Client: The target is a restriction endonuclease type IV Mrr domain-containing protein, with this sequence: MSFTFRHSAGFGKRIEYYIIGLMLKEGLDCYVPLVDDDGIDCVIRQDNGHFIEVQIKARSNDVKMGDAALFAALEHEKRENYFFVFYSERLQKKWIMSSEEFLKECVTNKAGKNSGKRSIWFNGCKTDENGEKKEYPKDKFNKYLADDFSRFKNIN

The starting minibinder is: DKQDEMHEDMVDYLKSDILSAKIYKAKGLEPEPASEYDEDLFDEEQLAVIRALKAEFEAIANS

The predicted pose of the binder on its target:
Amino acid sequence: MSFTFRHSAGFGKRIEYYIIGLMLKEGLDCYVPLVDDDGIDCVIRQDNGHFIEVQIKARSNDVKMGDAALFAALEHEKRENYFFVFYSERLQKKWIMSSEEFLKECVTNKAGKNSGKRSIWFNGCKTDENGEKKEYPKDKFNKYLADDFSRFKNIN
Amino acid sequence: DKQDEMHEDMVDYLKSDILSAKIYKAKGLEPEPASEYDEDLFDEEQLAVIRALKAEFEAIANS
Repeated sequence: MSFTFRHSAGFGKRIEYYIIGLMLKEGLDCYVPLVDDDGIDCVIRQDNGHFIEVQIKARSNDVKMGDAALFAALEHEKRENYFFVFYSERLQKKWIMSSEEFLKECVTNKAGKNSGKRSIWFNGCKTDENGEKKEYPKDKFNKYLADDFSRFKNIN
Repeated sequence: DKQDEMHEDMVDYLKSDILSAKIYKAKGLEPEPASEYDEDLFDEEQLAVIRALKAEFEAIANS
């Protein structure tokens, strides 16, 4: 059921709770900020007592074909102890990246109102023998694919 | 480098749209819509290539 908020905002928050729920199921100590204005969807206390900040970005099953894991026009500058979780609902895939890894891998938008903002595109697309377009995770980002959140349990 | 890779990916995607449209037209079916993309991702030289491929798609879809 659609919420009374903007459709995109309602979807994003729902996925945030889903991802945080998965983190909780794995035994992570998660904390949600009361105010959502610093690019932090949750904070995780690690086994050594340090905290990391996590932002969750999601792409809906309903996005146009080809965009299953395109995350465009993000505002981000380097932050210590900070991670992204990128989730594709259609691909059922997650990528975990530190702030530094994201900045290394992202591209900068070149023109328009989003010039200077950062984008990353985790999926490719190709046509099969029947003419149907198929999305797939790009191999170059495979090291960031995550089946679980074990990376968040230990500091590096 | 990474920007060039993203442009190559978009080009490959548009080539997939074109191939899909050719196959659908050969079967007498309506092709799926071409992907939309944020032109802000690319510079004008890159966009010229993208726009040429989109025009090729449209010519096939409208044939």

Consultant: All structures and effects discussed here are a model's predictions, plausible but unverified by measurement.

Client: What do Lys2→Arg and Tyr13→Met do in the binder's first helix?

Consultant: Together they are expected to enhance affinity. Arg2 trades a hydrogen bond to the target's Lys104 backbone for a salt bridge with Glu105. Met13 gives up tyrosine's hydrogen bonds to the target's Met65 and Gly66 backbone, but still lies against Gly66, Trp121 and Cys125, a largely nonpolar patch suited to a flexible hydrophobic side chain. Neither substitution can be credited alone. This mutant becomes the incumbent, the design to beat.

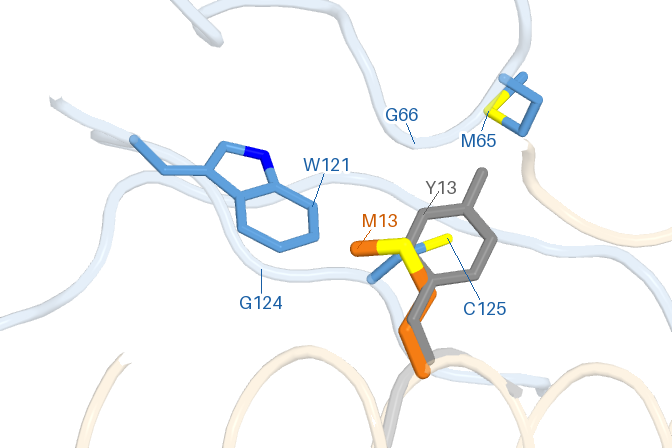
Tyr13→Met near the target's Met65, Gly66, Trp121 and Cys125, with the old side chain gray, the new one orange and target residues blue. Here and below, any dashes link polar atoms that lie close in one sampled model; the discussion ignores those that don't recur across predictions.

Client: And Gln3→Tyr with Ser16→His, in the same helix?

Consultant: The pair is predicted to be neutral. Position 3 shifts from the target's Lys110 to Val107. His16 rests against Lys126 and Thr127 but loses serine's hydrogen bond to the Thr127 side chain, while the binder's Asp40 loses backbone hydrogen bonds. Gains and losses may cancel, and the incumbent stays.

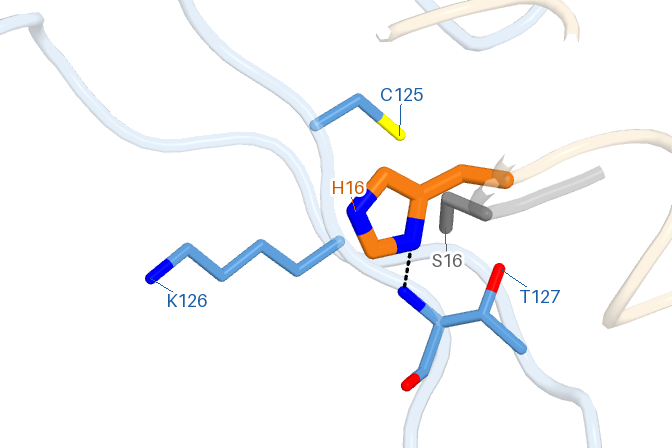
Ser16→His beside the target's Cys125, Lys126 and Thr127.

Client: What about Leu41→Asp, in the binder's loop?

Consultant: Predicted binding is weaker. Leucine grazes the target's Val107, Asn109, Lys110 and Ser119, whereas aspartate brushes only Asn109. Neighbouring Asp40 loses backbone hydrogen bonds, and Arg2 its salt bridge. A short, charged side chain probably suits this partly nonpolar spot poorly, so leucine stays.

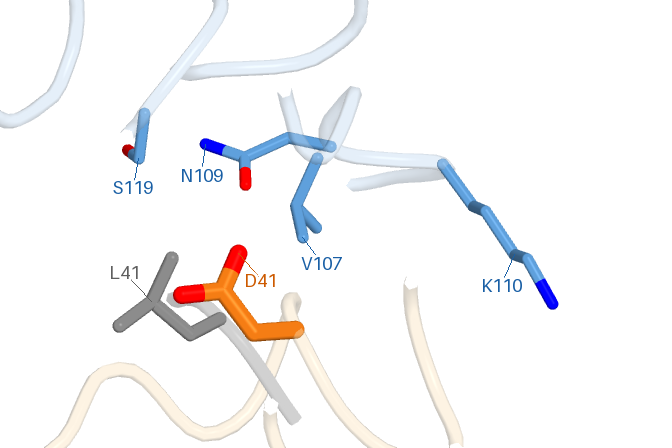
Leu41→Asp near the target's Val107, Asn109, Lys110 and Ser119.

Client: How does Met6→Tyr fare in the first helix?

Consultant: The modelled interface improves, making this the incumbent. Both side chains contact the target's Val107 and Trp121, but a broad, rigid ring may fill that hydrophobic surface better. In the binder's loop, Asp38 gains a hydrogen bond to the target's Asn109, though Asp40 loses hydrogen bonds.

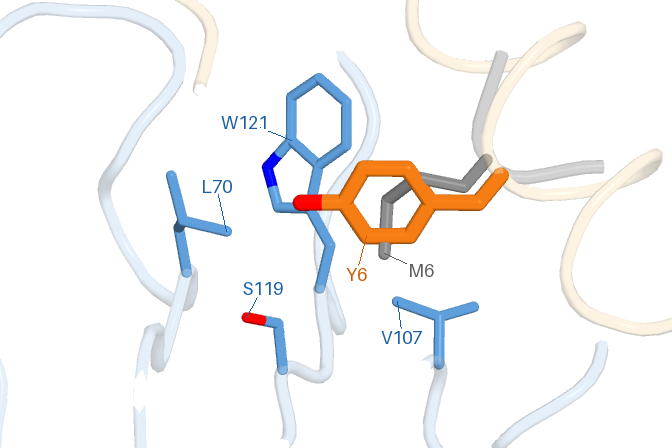
Met6→Tyr among the target's Leu70, Val107, Ser119 and Trp121.

Client: Suppose we combine Met10→Phe in that helix with Leu41→Tyr.

Consultant: That mutant is less likely to bind, by the model, and is dropped. Phe10 touches the target's Trp121 just as methionine does. Tyr41 reaches beyond Asn109 to Val107, Thr108 and Ser119, hydrogen-bonding to Asn109 and Ser119. These added contacts do not explain the setback, and either substitution could be responsible.

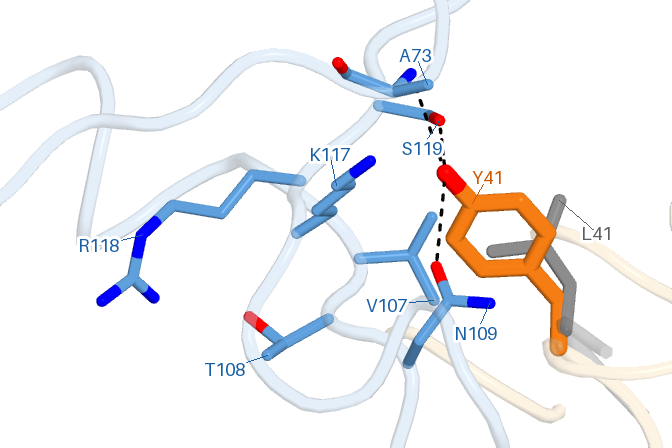
Leu41→Tyr near the target's Val107, Thr108, Asn109 and Ser119.

Client: What happens with Ser20→Gly, further along the helix?

Consultant: It is expected to reduce affinity sharply. Serine sits against the target's Thr127 and Lys133 and hydrogen-bonds to the Gly131 backbone. Glycine hardly reaches the target, and the binder's Leu19 also loses contact with Thr127. The missing hydroxyl, along with glycine's tendency to loosen helices, is a plausible cause. Serine stays.

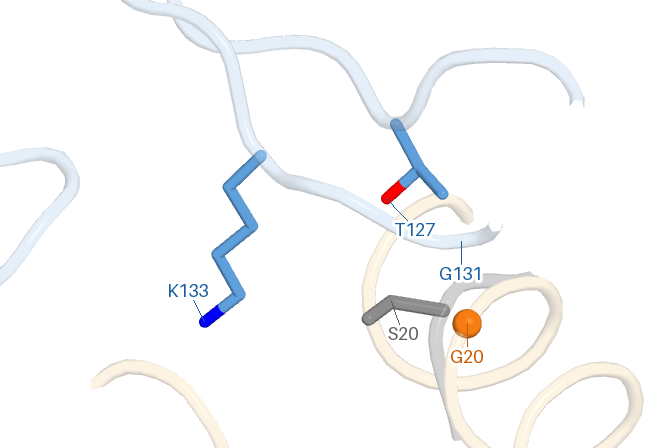
Ser20→Gly beside the target's Thr127, Gly131 and Lys133.

Client: And Met10→Lys?

Consultant: Predicted binding is essentially unchanged, so methionine remains. Lysine also leans on the target's Trp121, presumably because its long hydrocarbon stem can stand in for methionine.

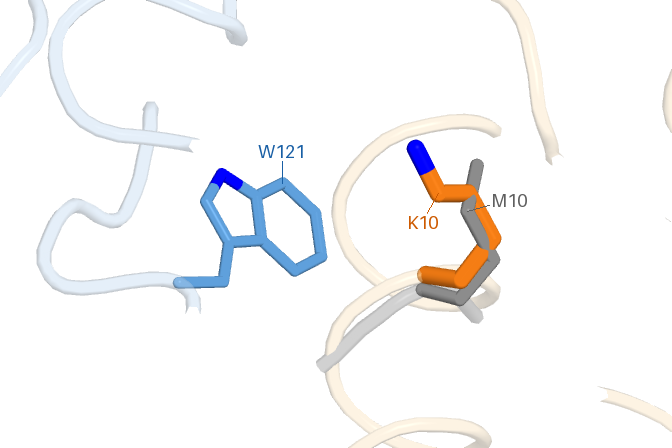
Met10→Lys beside the target's Trp121.

Client: What does Asp43→Ser do in the loop?

Consultant: The modelled interface holds about level. Aspartate only skims the target's Lys110 in the incumbent, and serine makes no lasting contact, so there seems little to lose. The substitution is not adopted.

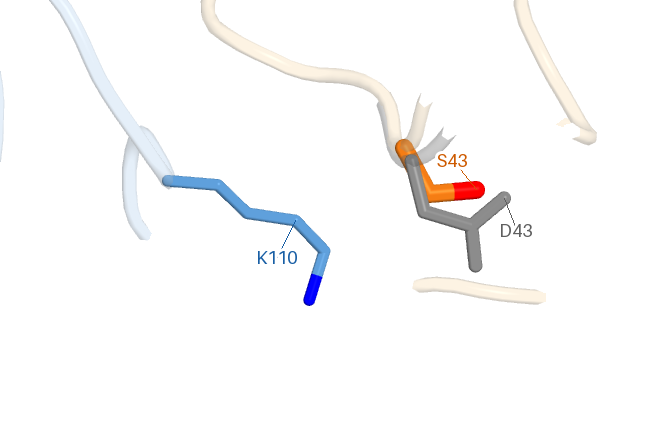
Asp43→Ser near the target's Lys110.

Client: How about Arg2→Tyr?

Consultant: This one is predicted to be deleterious, and arginine stays. Tyrosine lies against the target's Lys104, giving up the packing and salt bridge with Glu105. Losing the charge pair may contribute, but the ring itself could also be a poor fit at this helix end.

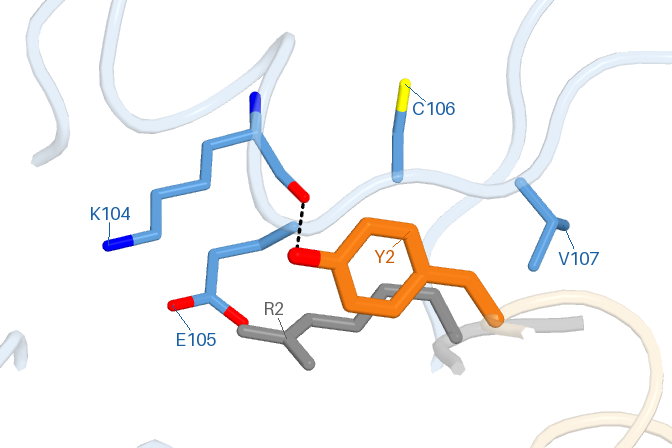
Arg2→Tyr beside the target's Lys104, Glu105, Cys106 and Val107.

Client: What is the effect of Ser16→Val?

Consultant: Predicted binding is stronger, and this becomes the incumbent. Serine's hydroxyl bonds to the target's Thr127 disappear, but the hydrogen bond from the binder's backbone survives. Valine nestles against Cys125, Lys126 and Lys133. Compact nonpolar packing, probably involving the lysines' hydrocarbon stems, appears to be worth more here than the hydroxyl.

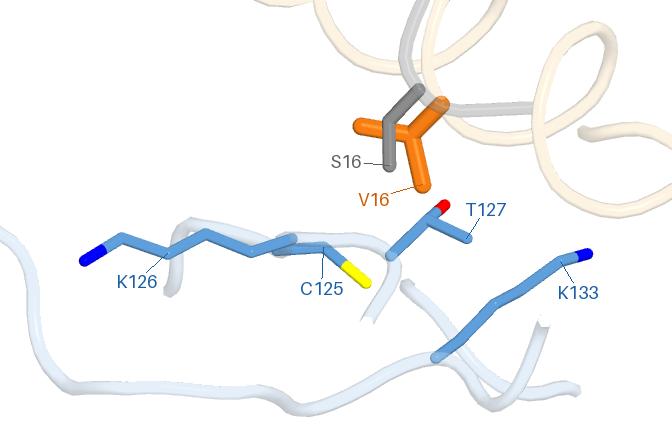
Ser16→Val among the target's Cys125, Lys126, Thr127 and Lys133.

Client: And His7→Phe in the helix, with Ala34→Pro in the loop?

Consultant: The mutant is about as likely to bind as the incumbent, by the model, and is set aside. Neither residue at position 7 engages the target steadily, and both at position 34 merely brush its Lys64.

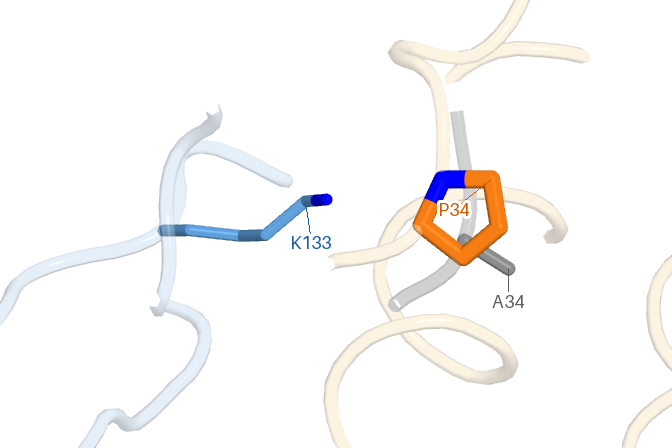
Ala34→Pro near the target's Lys133.

Client: What if Ala34→Pro accompanies Arg2→Pro?

Consultant: No real change in affinity is expected, so the incumbent stands. Pro2 loses the salt bridge to the target's Glu105 and the hydrogen bond to Lys104, while Pro34 still skims Lys64. The binder's Gln3 gains packing against Val107 and Lys110, and Asp40 a backbone hydrogen bond to Lys110, which may compensate. The salt bridge thus looks dispensable, and its loss alone may not explain the Tyr2 result.

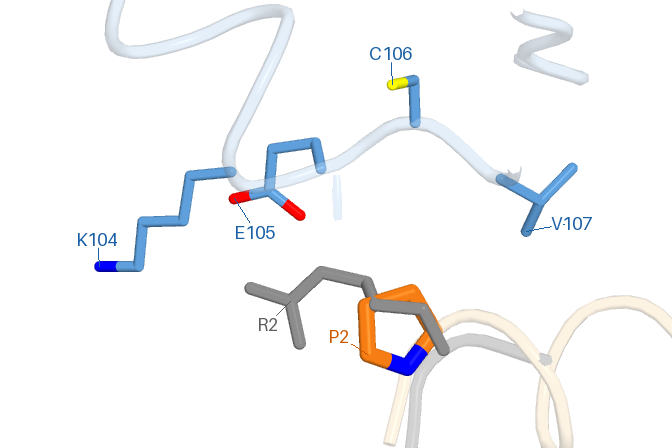
Arg2→Pro beside the target's Lys104, Glu105, Cys106 and Val107.

Client: How do Tyr6→Phe and the loop substitution Glu36→Gly compare?

Consultant: They are predicted to be neutral together and are not retained. Phe6 preserves contact with the target's Val107, Ser119 and Trp121 and adds Leu70, suggesting that the ring matters more than its hydroxyl. Position 36 is only lightly in touch with the target's Lys64 either way.

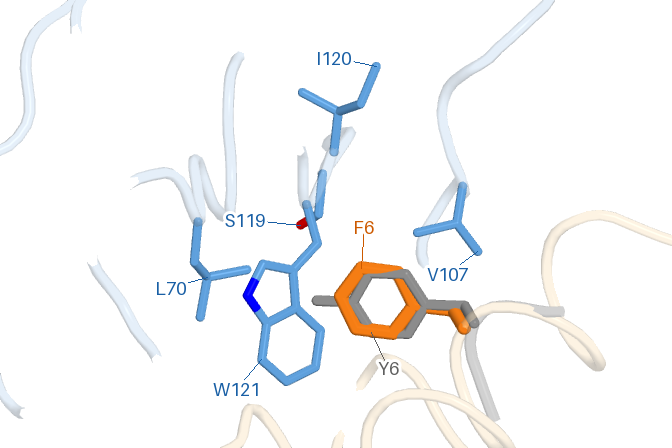
Tyr6→Phe among the target's Leu70, Val107, Ser119 and Trp121.

Client: What about Lys27→Phe in the helix, with Glu32→Val in the loop?

Consultant: The modelled interface deteriorates severely, and the mutant is rejected. In the incumbent, Lys27 hydrogen-bonds to the target's Asn130 backbone and Glu32 forms a salt bridge with Lys133. Neither nonpolar replacement can do that job. The model cannot place this binder reliably, so its new contacts are unknown.

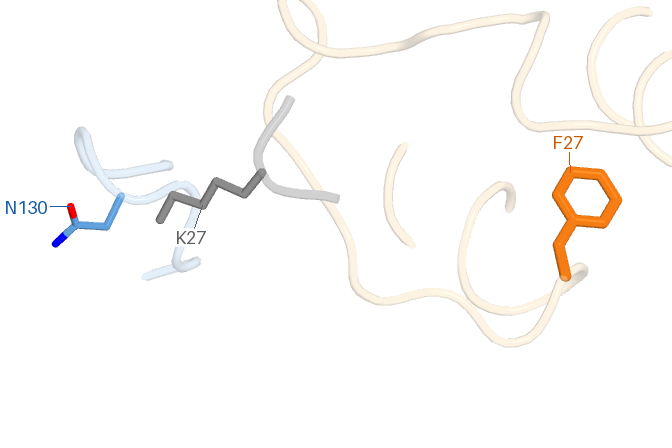
Lys27→Phe near the target's Asn130, with the mutant overlaid on the incumbent's pose.

Client: And Glu32→Met alone?

Consultant: It is far less likely to bind, by the model, again with no trustworthy binding position. Methionine has similar reach but no charge to pair with the target's Lys133. Both mutants lacking Glu32 fare badly, suggesting that its carboxylate is an anchor, though the cost of Lys27→Phe remains unresolved. Glutamate stays.

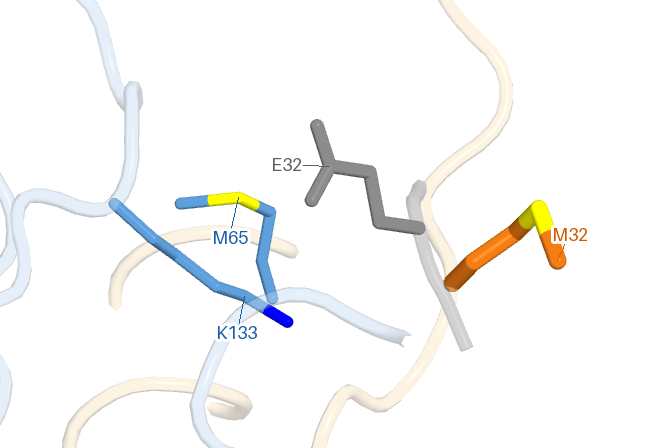
Glu32→Met near the target's Met65 and Lys133, with the mutant overlaid on the incumbent's pose.

Client: What does Ala34→Pro do by itself?

Consultant: Predicted binding hardly moves. Like alanine, proline grazes the target's Lys64, and it adds only a glancing contact with Lys133. The loop seems to tolerate the stiffer residue without benefiting, so alanine remains.

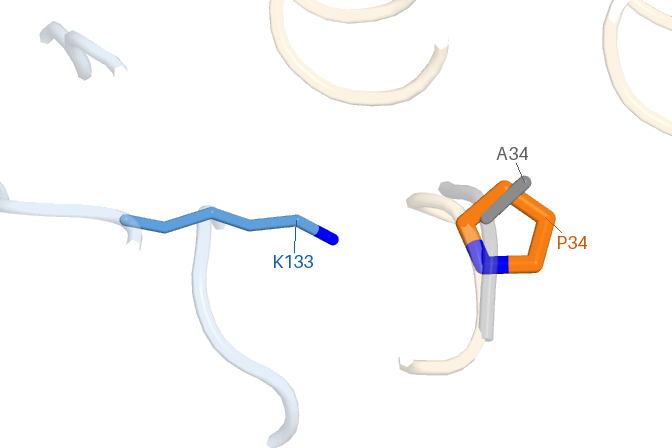
Ala34→Pro beside the target's Lys133.

Client: And Asp17→Tyr, in the first helix?

Consultant: Affinity is expected to stay about the same, leaving the incumbent in place. Tyrosine exchanges the salt bridge with the target's Lys133 for packing against it and a hydrogen bond to the Met65 backbone. The binder's Ser20 gains a hydrogen bond to Lys133 while Pro33 loses one. This charge appears replaceable when other contacts compensate.

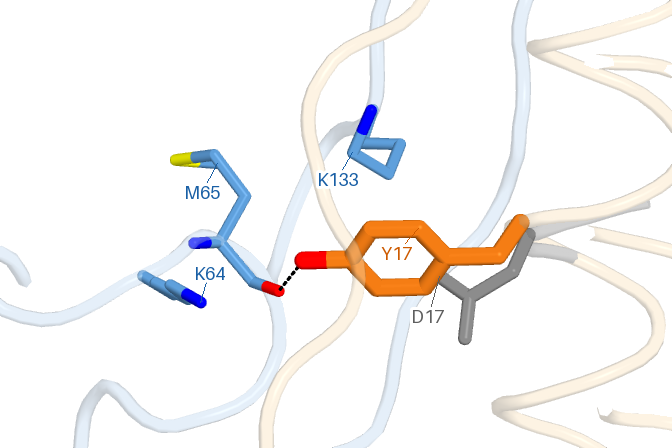
Asp17→Tyr near the target's Lys64, Met65 and Lys133.

Client: Which design comes out best overall?

Consultant: The one carrying Lys2→Arg, Met6→Tyr, Tyr13→Met and Ser16→Val. Its predicted binding is much stronger than the starting design's, and its interface is modelled with confidence. Its sequence is: DRQDEYHEDMVDMLKVDILSAKIYKAKGLEPEPASEYDEDLFDEEQLAVIRALKAEFEAIANS

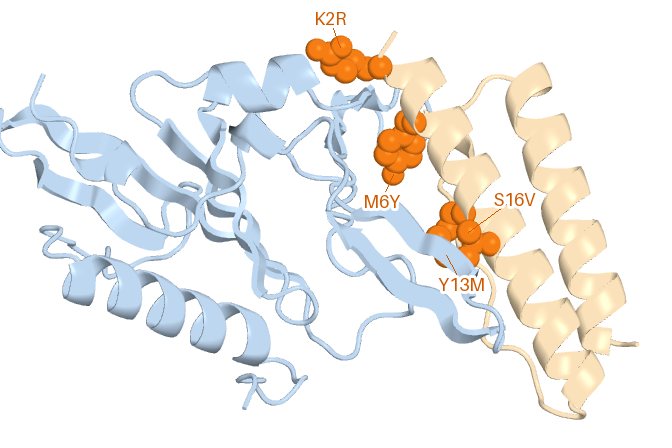
The final complex, with the target pale blue, the binder pale orange and side chains that differ from the start as orange spheres.

Client: So what does this target want from a binder?

Consultant: The predictions favor a helix with a nonpolar face: an aromatic ring at binder position 6 against the target's Val107 and Trp121, long side chains at 10 and 13 over Trp121, and compact valine at 16 against Cys125 and Lys126.

Around that face they favor polar anchors, above all the binder's Glu32 paired with the target's Lys133, and Ser20 bonded to the Gly131 backbone. The binder's Glu5 and Asp9 also pair with the target's Lys140 and Lys138, and Lys27 reaches Asn130, though none is tested alone. Arginine suits binder position 2 and leucine 41, while 7, 17, 34, 36 and 43 tolerate the changes tried.

They disfavor glycine at 20, a nonpolar residue at 32, aspartate at 41, tyrosine at 2, and Phe10 combined with Tyr41, whose extra contacts bring no predicted gain.